# Redesigning a Minibinder Against a c-Type Cytochrome, Mutation by Mutation

The target is a c-type cytochrome from Pseudomonadota, and the binder is a 90-residue minibinder.

Target sequence: MIDVRRALFTLIGSNFRPVGDTLQGKIPYDAADIQKRVARVAFLAPQLSEVFPDFSATGETKAKPEIWSKRADFDGKLKDFQTHALALAQVVEKDAGNADAFKAAAAAVGKDCKGCHDDYKSK

Starting binder sequence: SRSRELAAALRRDRARERALKRAVRLSRRDDSDLEELIMMVSVAIALVDQRLERVDANTDPDDVALLRDLRGKLEAIKAEFEAKRAEALS

Co-folded model of the target and the binder:
């Protein structure tokens, strides 16, 4: 489970990093690439609900034990990320040329990533 | 509760299969996409395998059959991508 959890975060990160870079103005907006990346994140994000079973609280991991002791809060943050990732994919699919809609939806996902990492990921 | 959690997971996995097919459709551009697509399907298969490892005598046989059917479909998708990757490298 911990290896699968690590792979899932790697895939999400590698696909969302270009989205974040576009949001920050580091690279130009590429509608086709953004559509592809956000669709992959929307596929991957729901799987996060499956990679934190109680038996994986022990072992070699960077996940904090508060995930399991504050489970309701962790699950809520995870659901927020999943909801925002789906919304981002829908915005980009429906209106690929709308930079303001993209920026708002992408910022919500980025905030979810940071919020969860600050509370539940050890260095 | 293991059986109940498994049933809920099965319904989510069917939705994930459909979402994967959509992501694949949008991603068919170059060979670098094939490697990531293979990894994405492999993660999904690994999660189904983790559920199959927890199957016991109390598990509903219909739920086991659904898991095996889903795994078979994911393996077929993975094999398609592996074949496309091999073709692109030749």
């Amino acid at each position: 489970m911990i290896d699968v959890r690590r792979a899932l975060f790697t895939l999400i990160g590698s696909n969302f990093r270009p989205v974040g870079d576009t949001l920050q103005g580091k690279i130009p907006y590429d509608a086709a690439d953004i559509q592809k990346r956000v669709a992959r994140v929307a596929f991957l994000a729901p799987q996060l609900s499956e990679v934190f079973p109680d038996f994986s609280a022990t072992g070699e991991t960077k996940a904090k034990p508060e995930i399991w002791s504050k489970r309701a809060d962790f699950d809520g943050k995870l659901k927020d990320f999943q909801t925002h990732a789906l919304a981002l994919a829908q915005v980009v699919e429906k209106d690929a040329g709308n930079a303001d809609a993209f920026k708002a939806a992408a910022a919500a996902v980025g905030k979810d990533c940071k919020g969860c990492h600050d509370d539940y990921k050890s260095k | 509760s293991r059986s109940r959690e498994l049933a809920a997971a099965l319904r989510r996995d069917r939705a994930r299969e459909r979402a994967l097919k959509r992501a694949v459709r949008l991603s068919r551009r170059d060979d670098s996409d094939l490697e990531e697509l293979i990894m994405m399907v492999s993660v999904a298969i690994a999660l189904v395998d983790q559920r199959l490892e927890r199957v016991d005598a109390n598990t509903d046989p219909d739920d086991v059959a659904l898991l095996r059917d889903l795994r078979g479909k994911l393996e077929a998708i993975k094999a398609e991508f592996e074949a496309k990757r091999a073709e692109a490298l030749s």

Every structure and every outcome below was computed, the outcomes coming from how a model scored the interface, and none of it was measured in a laboratory.

## Round 1: V43I + R51H

Both mutations fell on the binder's helix 2, and together they were predicted to bind better than the starting design. V43 had only grazed a patch of target residues that included V4, A7, L8 and L11. I43, one carbon larger, made firm contact with the target's A7 and L8. At the other site, R51 had formed a salt bridge with the target's E50, and H51 replaced it with a hydrogen bond to the same residue. The better fit of the larger aliphatic side chain may have helped, but the pair was tested together, so neither mutation can claim the gain. I43 and H51 both entered the template.

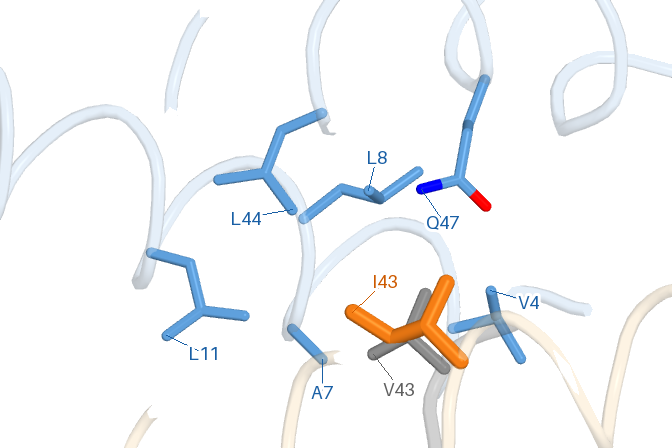
Close-up of V43I, with the old side chain in gray, the new one in orange and the target's residues, including A7 and L8, in blue. Dashes in these pictures mark polar contacts in a single prediction; the text counts only contacts that most of the models share.

## Round 2: R16Y + M39R

This round changed helix 1 and helix 2 at once, and the predicted effect was strongly negative. In the template, the binder's R16 touched the target's F43 and Q47, hydrogen-bonded to Q47 and formed a salt bridge with E50. The binder's M39 rested against the target's L11. The model did not settle on a reliable pose for the variant, so its new contacts are unknown. One likely problem is that M39R put a charge where a hydrophobic side chain had met a leucine. The template stayed as it was.

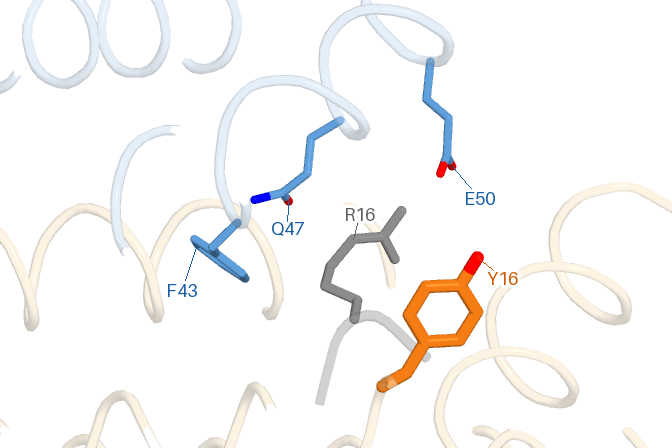
Close-up of R16Y, laid onto the earlier design's pose, near the target's F43, Q47 and E50.

## Round 3: H51K

Tested alone, this helix 2 mutation was predicted to impair binding. The binder's H51 had been hydrogen-bonded to the target's E50, and K51 formed a salt bridge with it instead. On paper that looks like a stronger attraction, but the binder's R12 lost its own salt bridge with E50 in the same model. The binder's L47 also picked up a contact with the target's V4, which evidently did not make up the difference. A plausible reading is that the new lysine competed with R12 for a single acidic partner. H51 was kept.

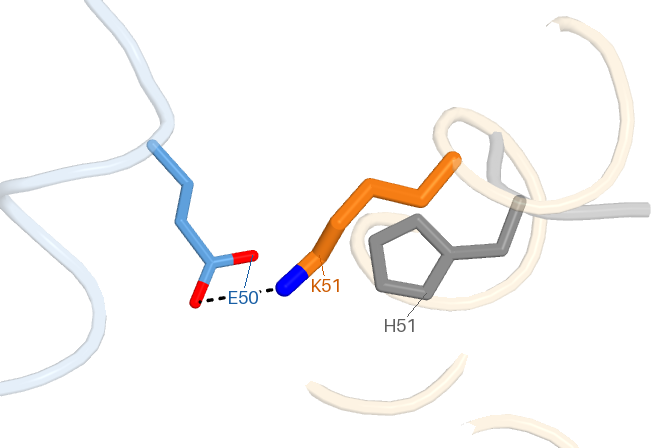
Close-up of H51K beside the target's E50.

## Round 4: A19F + M40Y

With one larger aromatic on each of the first two helices, the variant was predicted to bind worse than the template. The binder's F19 still touched the target's F43, as A19 had. Y40 reached more of the target than M40 did: it kept R40 and F43, added L11 and L44, and hydrogen-bonded to N15. Elsewhere, however, the binder's R22 lost a salt bridge with the target's E93, A23 lost contact with R40, and S27 lost contact with K36. The added bulk may have cost these neighbors their places, though the round cannot say which mutation was responsible. Neither was carried forward.

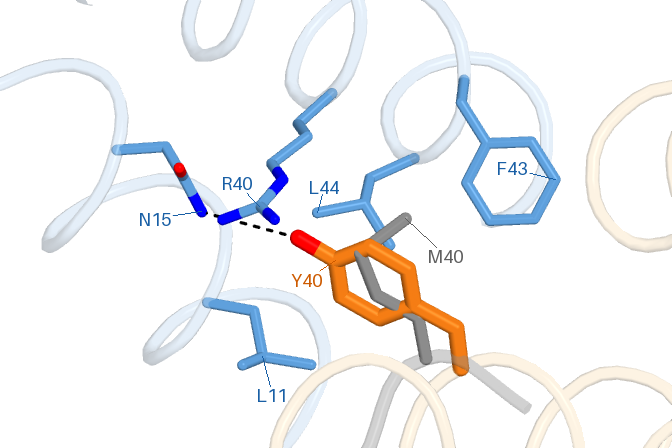
Close-up of M40Y among the target's L11, N15, R40, F43 and L44.

## Round 5: R16T + D33Y

Here a charged residue was lost from each of two helices, and the prediction was much worse binding. The binder's R16 had its salt bridge with the target's E50, along with contacts to F43 and Q47. The binder's D33, on helix 2, formed salt bridges with two basic target residues, K36 and R40. No dependable pose came out for the variant. Tyrosine is neutral at ordinary pH and cannot replace aspartate's charge pairing, which probably contributed, although R16T may have played a part too. The template was unchanged.

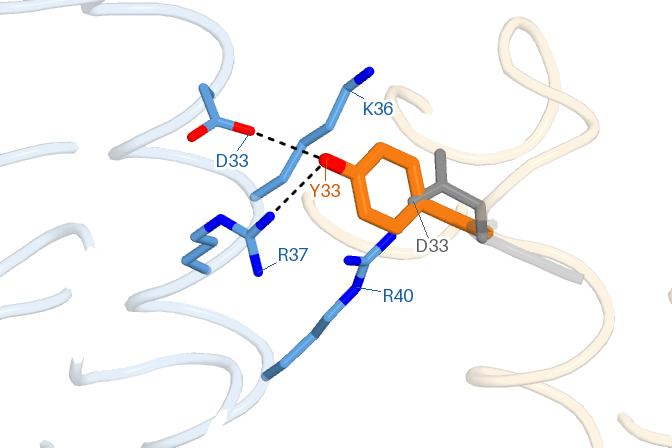
Close-up of D33Y, with the target's D33, K36, R37 and R40 drawn.

## Round 6: L20V + I43L

These mutations swapped one aliphatic side chain for another, at position 20 on helix 1 and position 43 on helix 2. They were nonetheless predicted to be deleterious. The binder's L20 had pressed against the target's F43, and I43 against A7 and L8. The model gave no trustworthy pose for the variant, so the contacts cannot show what failed. Valine is smaller than leucine and may have covered less of F43, while leucine has the same number of carbons as isoleucine but a different shape. L20 and I43 both stayed.

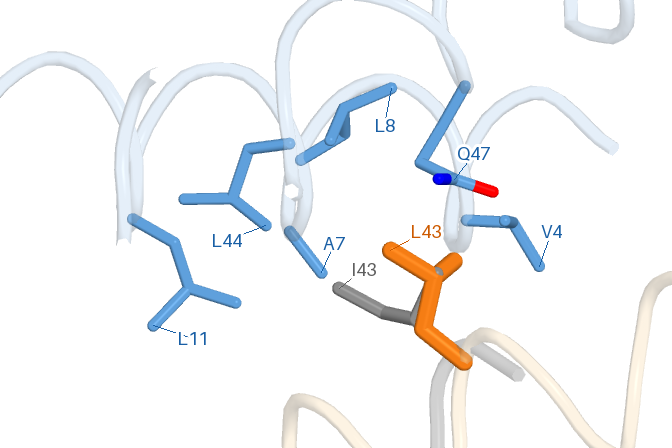
Close-up of I43L near the target's V4, A7, L8, L11, L44 and Q47.

## Round 7: M39I + H51F

On helix 2, one hydrophobic residue replaced another and an aromatic replaced a histidine. The pair was predicted to be strongly deleterious. The template's M39 lay against the target's L11, and its H51 hydrogen-bonded to the target's E50. The variant's pose was too uncertain to read. Phenylalanine has no polar group in its side chain with which to answer the acidic E50, which is a reasonable suspicion, but M39I was never tested separately. The template held.

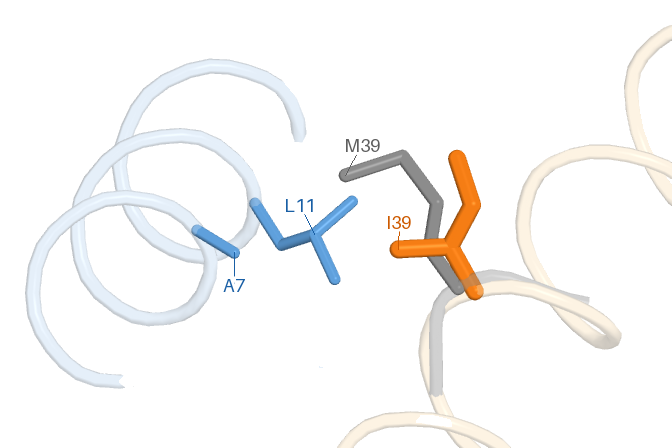
Close-up of M39I beside the target's A7 and L11.

## Round 8: A44L

This single mutation on helix 2 was predicted to improve binding. The binder's A44 had come only marginally near the target's Q47, whereas L44 made solid contact with the target's F43. The binder's R16 adjusted as well: it gave up its contact with F43, gained one with E50 and hydrogen-bonded to the backbone of P46. The simplest explanation is that the larger hydrophobic side chain gave F43 a better partner. Because nothing else was changed, the gain belongs to A44L, and L44 joined I43 and H51 in the template.

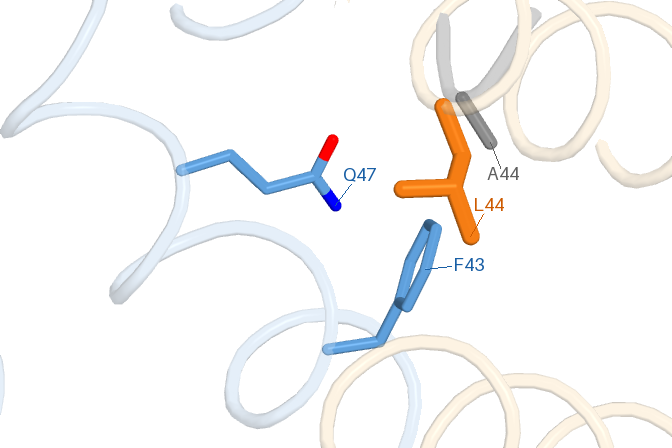
Close-up of A44L near the target's F43 and Q47.

## Round 9: R16A + L47A

Two side chains were cut back to alanine, one on helix 1 and one on helix 2, and the predicted effect was positive. This is surprising at first, because the binder's R16 gave up its salt bridge with the target's E50, its contact with Q47 and its hydrogen bond to the backbone of P46. A16 touched F43 instead. L47 had rested on Q47, and A47 scarcely reached it. Meanwhile the binder's I43 lost A7 but gained V4 and Q47, and the binder's D13 no longer sat close to the target's E50. Relief of that repulsion between two acids may have helped, but the contacts do not fully explain the gain or divide it between the mutations. A16 and A47 were both carried forward.

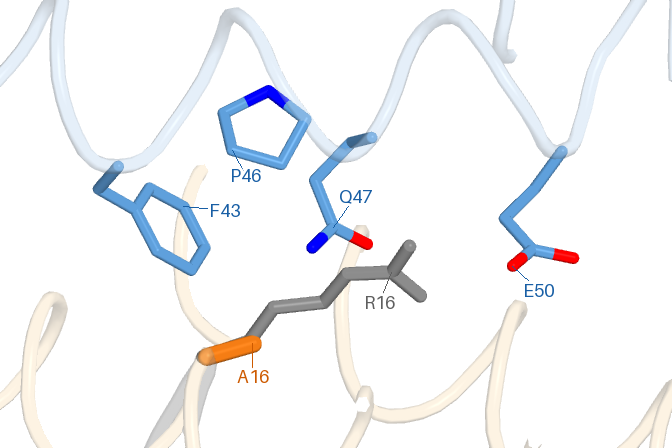
Close-up of R16A, with the target's F43, P46, Q47 and E50 drawn.

## Round 10: A23P + A47L

One mutation placed a proline in helix 1, and the other restored the leucine that helix 2 had carried before. Together they were predicted to bind far worse. The template's A23 sat against the target's A39 and R40, while A47 was at the edge of Q47. The model could not place the variant reliably. Proline fits poorly within a helix because its backbone nitrogen has no hydrogen to donate, so A23P is the likelier culprit, though the round did not isolate it. The template kept both alanines.

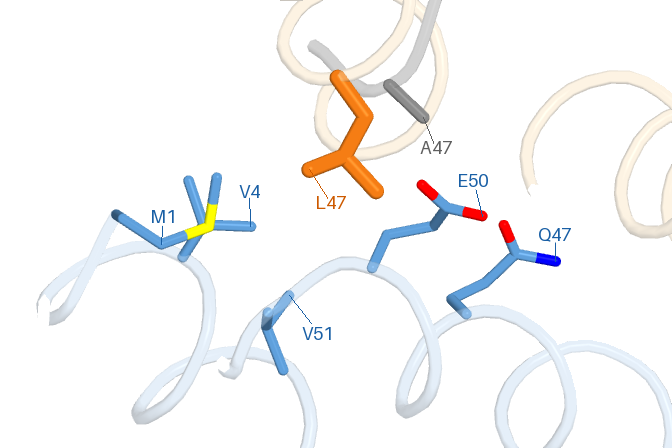
Close-up of A47L near the target's M1, V4, Q47, E50 and V51.

## Round 11: L20A

Binding was predicted to be much worse after this lone mutation on helix 1. The binder's L20 had pressed against the target's F43. No reliable pose emerged for the variant, but since nothing else was changed, the loss can be assigned to position 20. Alanine is much smaller than leucine and probably left F43 poorly covered. L20 remained in the template.

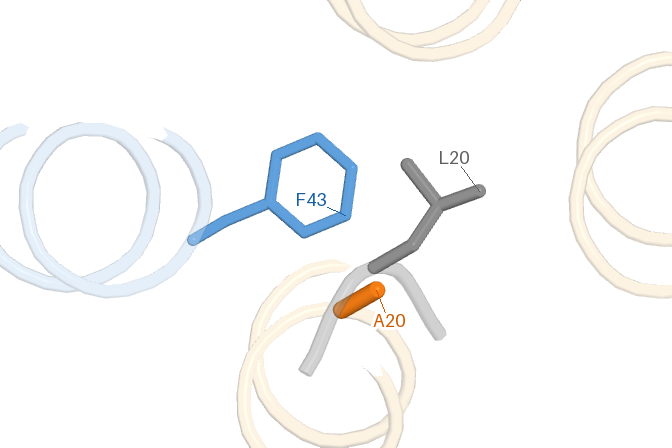
Close-up of L20A beside the target's F43.

## Round 12: A19S

Also on helix 1 and also made alone, this mutation was predicted to be neutral. The binder's S19 kept A19's contact with the target's F43 and added a hydrogen bond to that residue's backbone. Against this, the binder's E36 lost a contact with the target's R40. Serine is only slightly larger than alanine, which may be why the site accepted it. With no clear gain, A19 stayed.

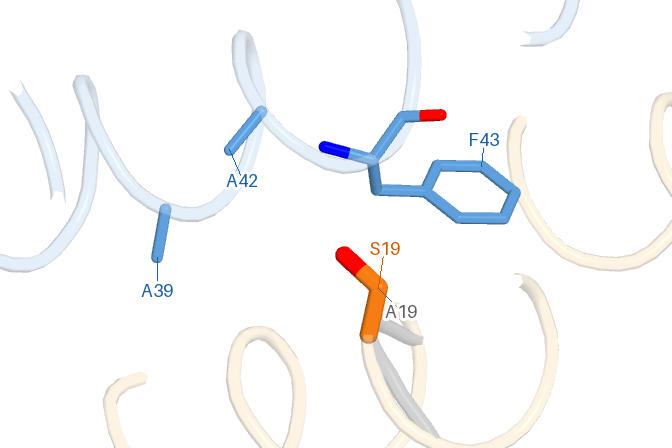
Close-up of A19S near the target's A39, A42 and F43.

## Round 13: L20K + R22V

In this helix 1 pair, one mutation introduced a positive charge and the other removed one. The predicted effect was strongly negative. The binder's L20 had been in contact with the target's F43, while R22 was only loosely near E93. The variant's pose could not be trusted. A charged lysine is a poor substitute for a hydrophobic residue against an aromatic ring, which may account for much of the loss, though R22V cannot be ruled out. The template did not change.

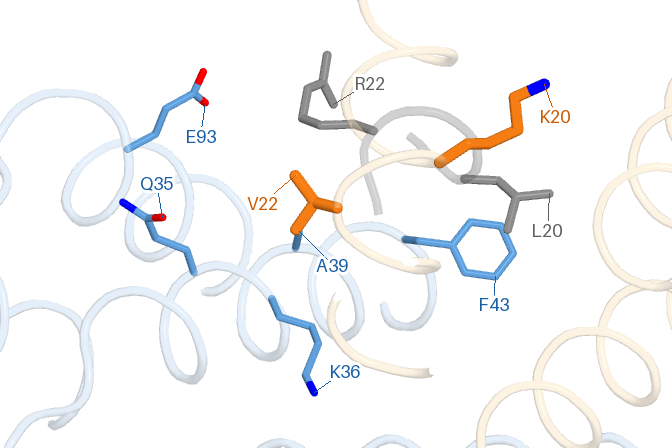
Close-up of L20K and R22V, laid onto the earlier design's pose, near the target's Q35, K36, A39, F43 and E93.

## Round 14: L44A + Q50M

One mutation undid the leucine gained in round 8, and the other replaced a polar residue further along helix 2. The pair was predicted to impair binding severely. The binder's A44 still touched the target's F43, as L44 had, but with a smaller side chain. Q50 had hydrogen-bonded to the backbone of the target's E50, and M50 touched M1 instead. Less hydrophobic cover over F43 would fit the earlier benefit of A44L, but the lost hydrogen bond may matter as well. L44 and Q50 were retained.

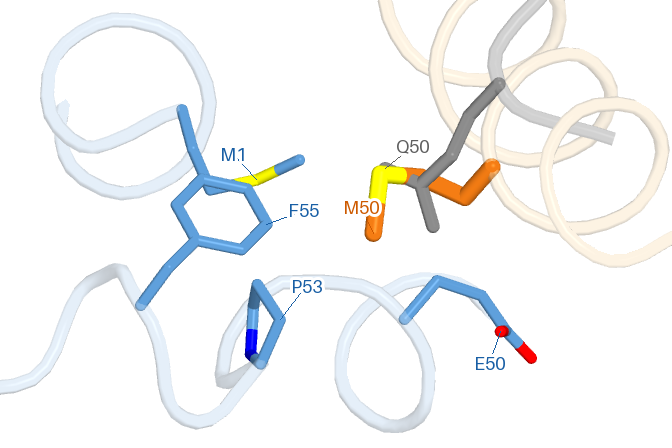
Close-up of Q50M near the target's M1, E50, P53 and F55.

## Round 15: E17Y + K84R

These mutations, on helix 1 and helix 3, were predicted to be neutral as a pair. Neither the binder's E17 nor its K84 had a steady contact with the target, and neither Y17 nor R84 gained one. Residues that do not meet the target have little direct influence on the interface, which fits the result. The template went on unaltered.

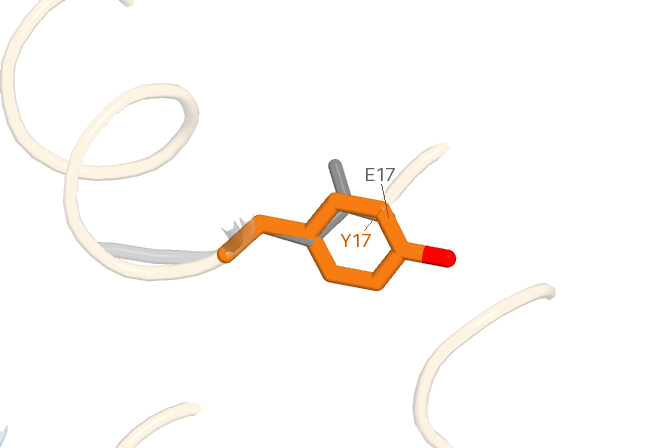
Close-up of E17Y, with no target residue close enough to be drawn.

## Round 16: L20M + E36K

A helix 1 leucine became methionine while a helix 2 acid became a base, and the variant was predicted to bind far worse. The binder's L20 had covered the target's F43. Its E36 had touched L11 and R40, hydrogen-bonded to N15 and formed a salt bridge with R40. The variant had no reliable pose. E36K set a positive charge near the basic R40, so attraction probably turned to repulsion, but the share owed to L20M is unknown. Both original residues stayed.

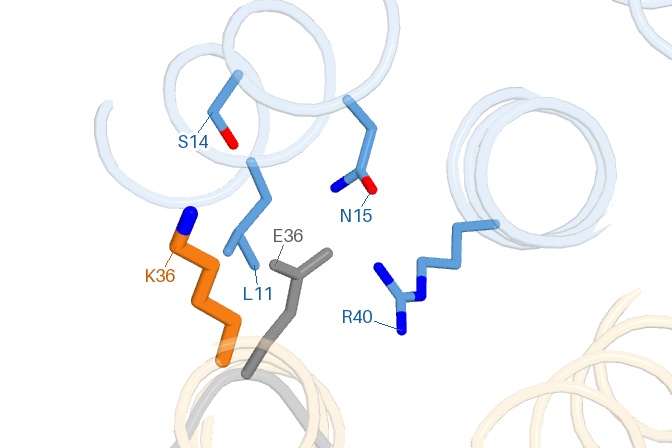
Close-up of E36K near the target's L11, S14, N15 and R40.

## Round 17: L26F + L44I

This round put an aromatic near the end of helix 1 and reshaped the leucine at position 44 on helix 2. It was predicted to be strongly deleterious. Yet the binder's F26 touched the target's Q35, K36, A39 and E93, where L26 had touched only K36, and I44 kept the contact with F43. The contacts therefore do not explain the loss, and a longer contact list was no guarantee of a better prediction. Neither mutation was kept.

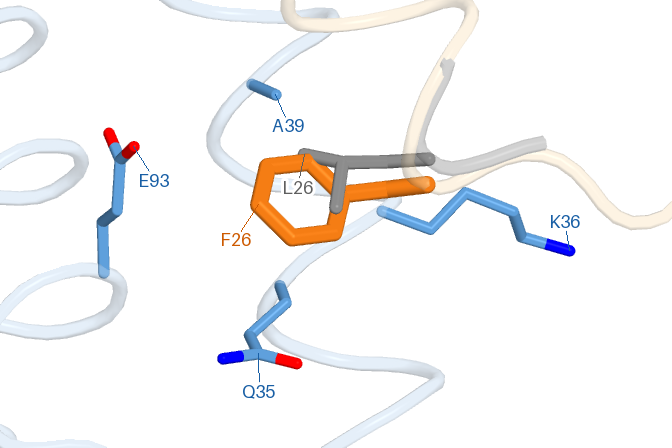
Close-up of L26F near the target's Q35, K36, A39 and E93.

## Round 18: A16R + I43V

Both positions went back to their starting residues, and the variant was predicted to bind worse than the template. The binder's R16 recovered its salt bridge with the target's E50 and its contact with Q47, but the contact A16 had made with F43 was gone. V43 kept L8 and lost V4 and Q47, while the binder's M40 gained L11. The smaller valine may have covered too little of the target, and the recovered salt bridge was not enough to compensate. The template kept A16 and I43.

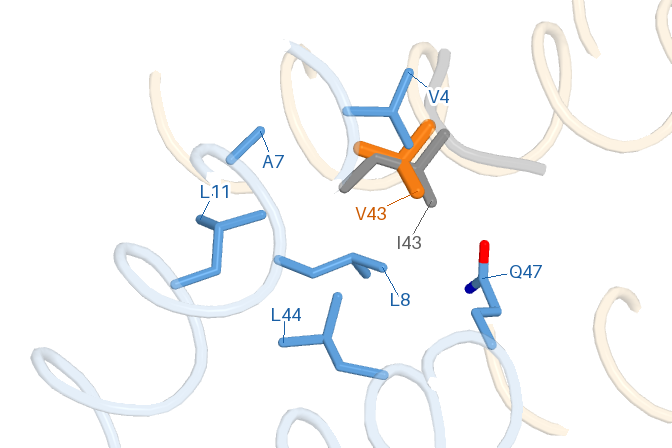
Close-up of I43V near the target's V4, A7, L8, L11, L44 and Q47.

## The final design

The best design overall was the template left by round 9, carrying R16A, V43I, A44L, L47A and R51H. It was predicted to bind far better than the starting design, with a confidently modelled interface.

Final binder sequence: SRSRELAAALRRDRAAERALKRAVRLSRRDDSDLEELIMMVSILIAAVDQHLERVDANTDPDDVALLRDLRGKLEAIKAEFEAKRAEALS

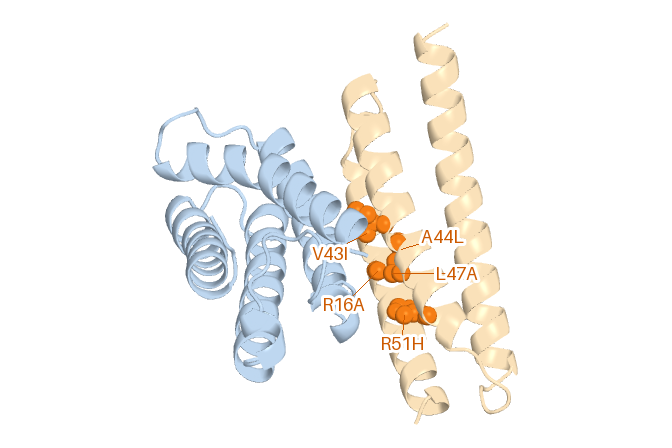
The whole final complex, with the target in pale blue, the binder in pale orange and the side chains that differ from the start as orange spheres.

## What this target wants from a binder

The predictions favor hydrophobic cover over the target's F43. Binder position 20 wants leucine: alanine alone was very costly, and valine, lysine and methionine all appeared in losing pairs. Position 44 also wants leucine, whose benefit was shown in isolation. Position 19 suits a small residue, alanine or serine. Position 43 favors isoleucine against the target's V4, L8 and Q47, although every test there came with a second mutation.

Beside this patch, the target's K36 and R40 call for acids, supplied by the binder's D33 and E36. Losing either charge coincided with a severe predicted loss, each time alongside another mutation.

Around the target's E50, more positive charge was not better. Histidine at position 51 was favored over lysine in a direct test, with R12 supplying a salt bridge nearby. Alanine at positions 16 and 47 belonged to the best design, though their separate effects remain unknown.

What to avoid, on these predictions, is shrinking L20, placing charge against F43, reversing the charge at E36, or putting proline in helix 1. Added bulk deserves caution too, since larger aromatics at positions 19, 26 and 40 appeared only in losing pairs, even where they gained contacts.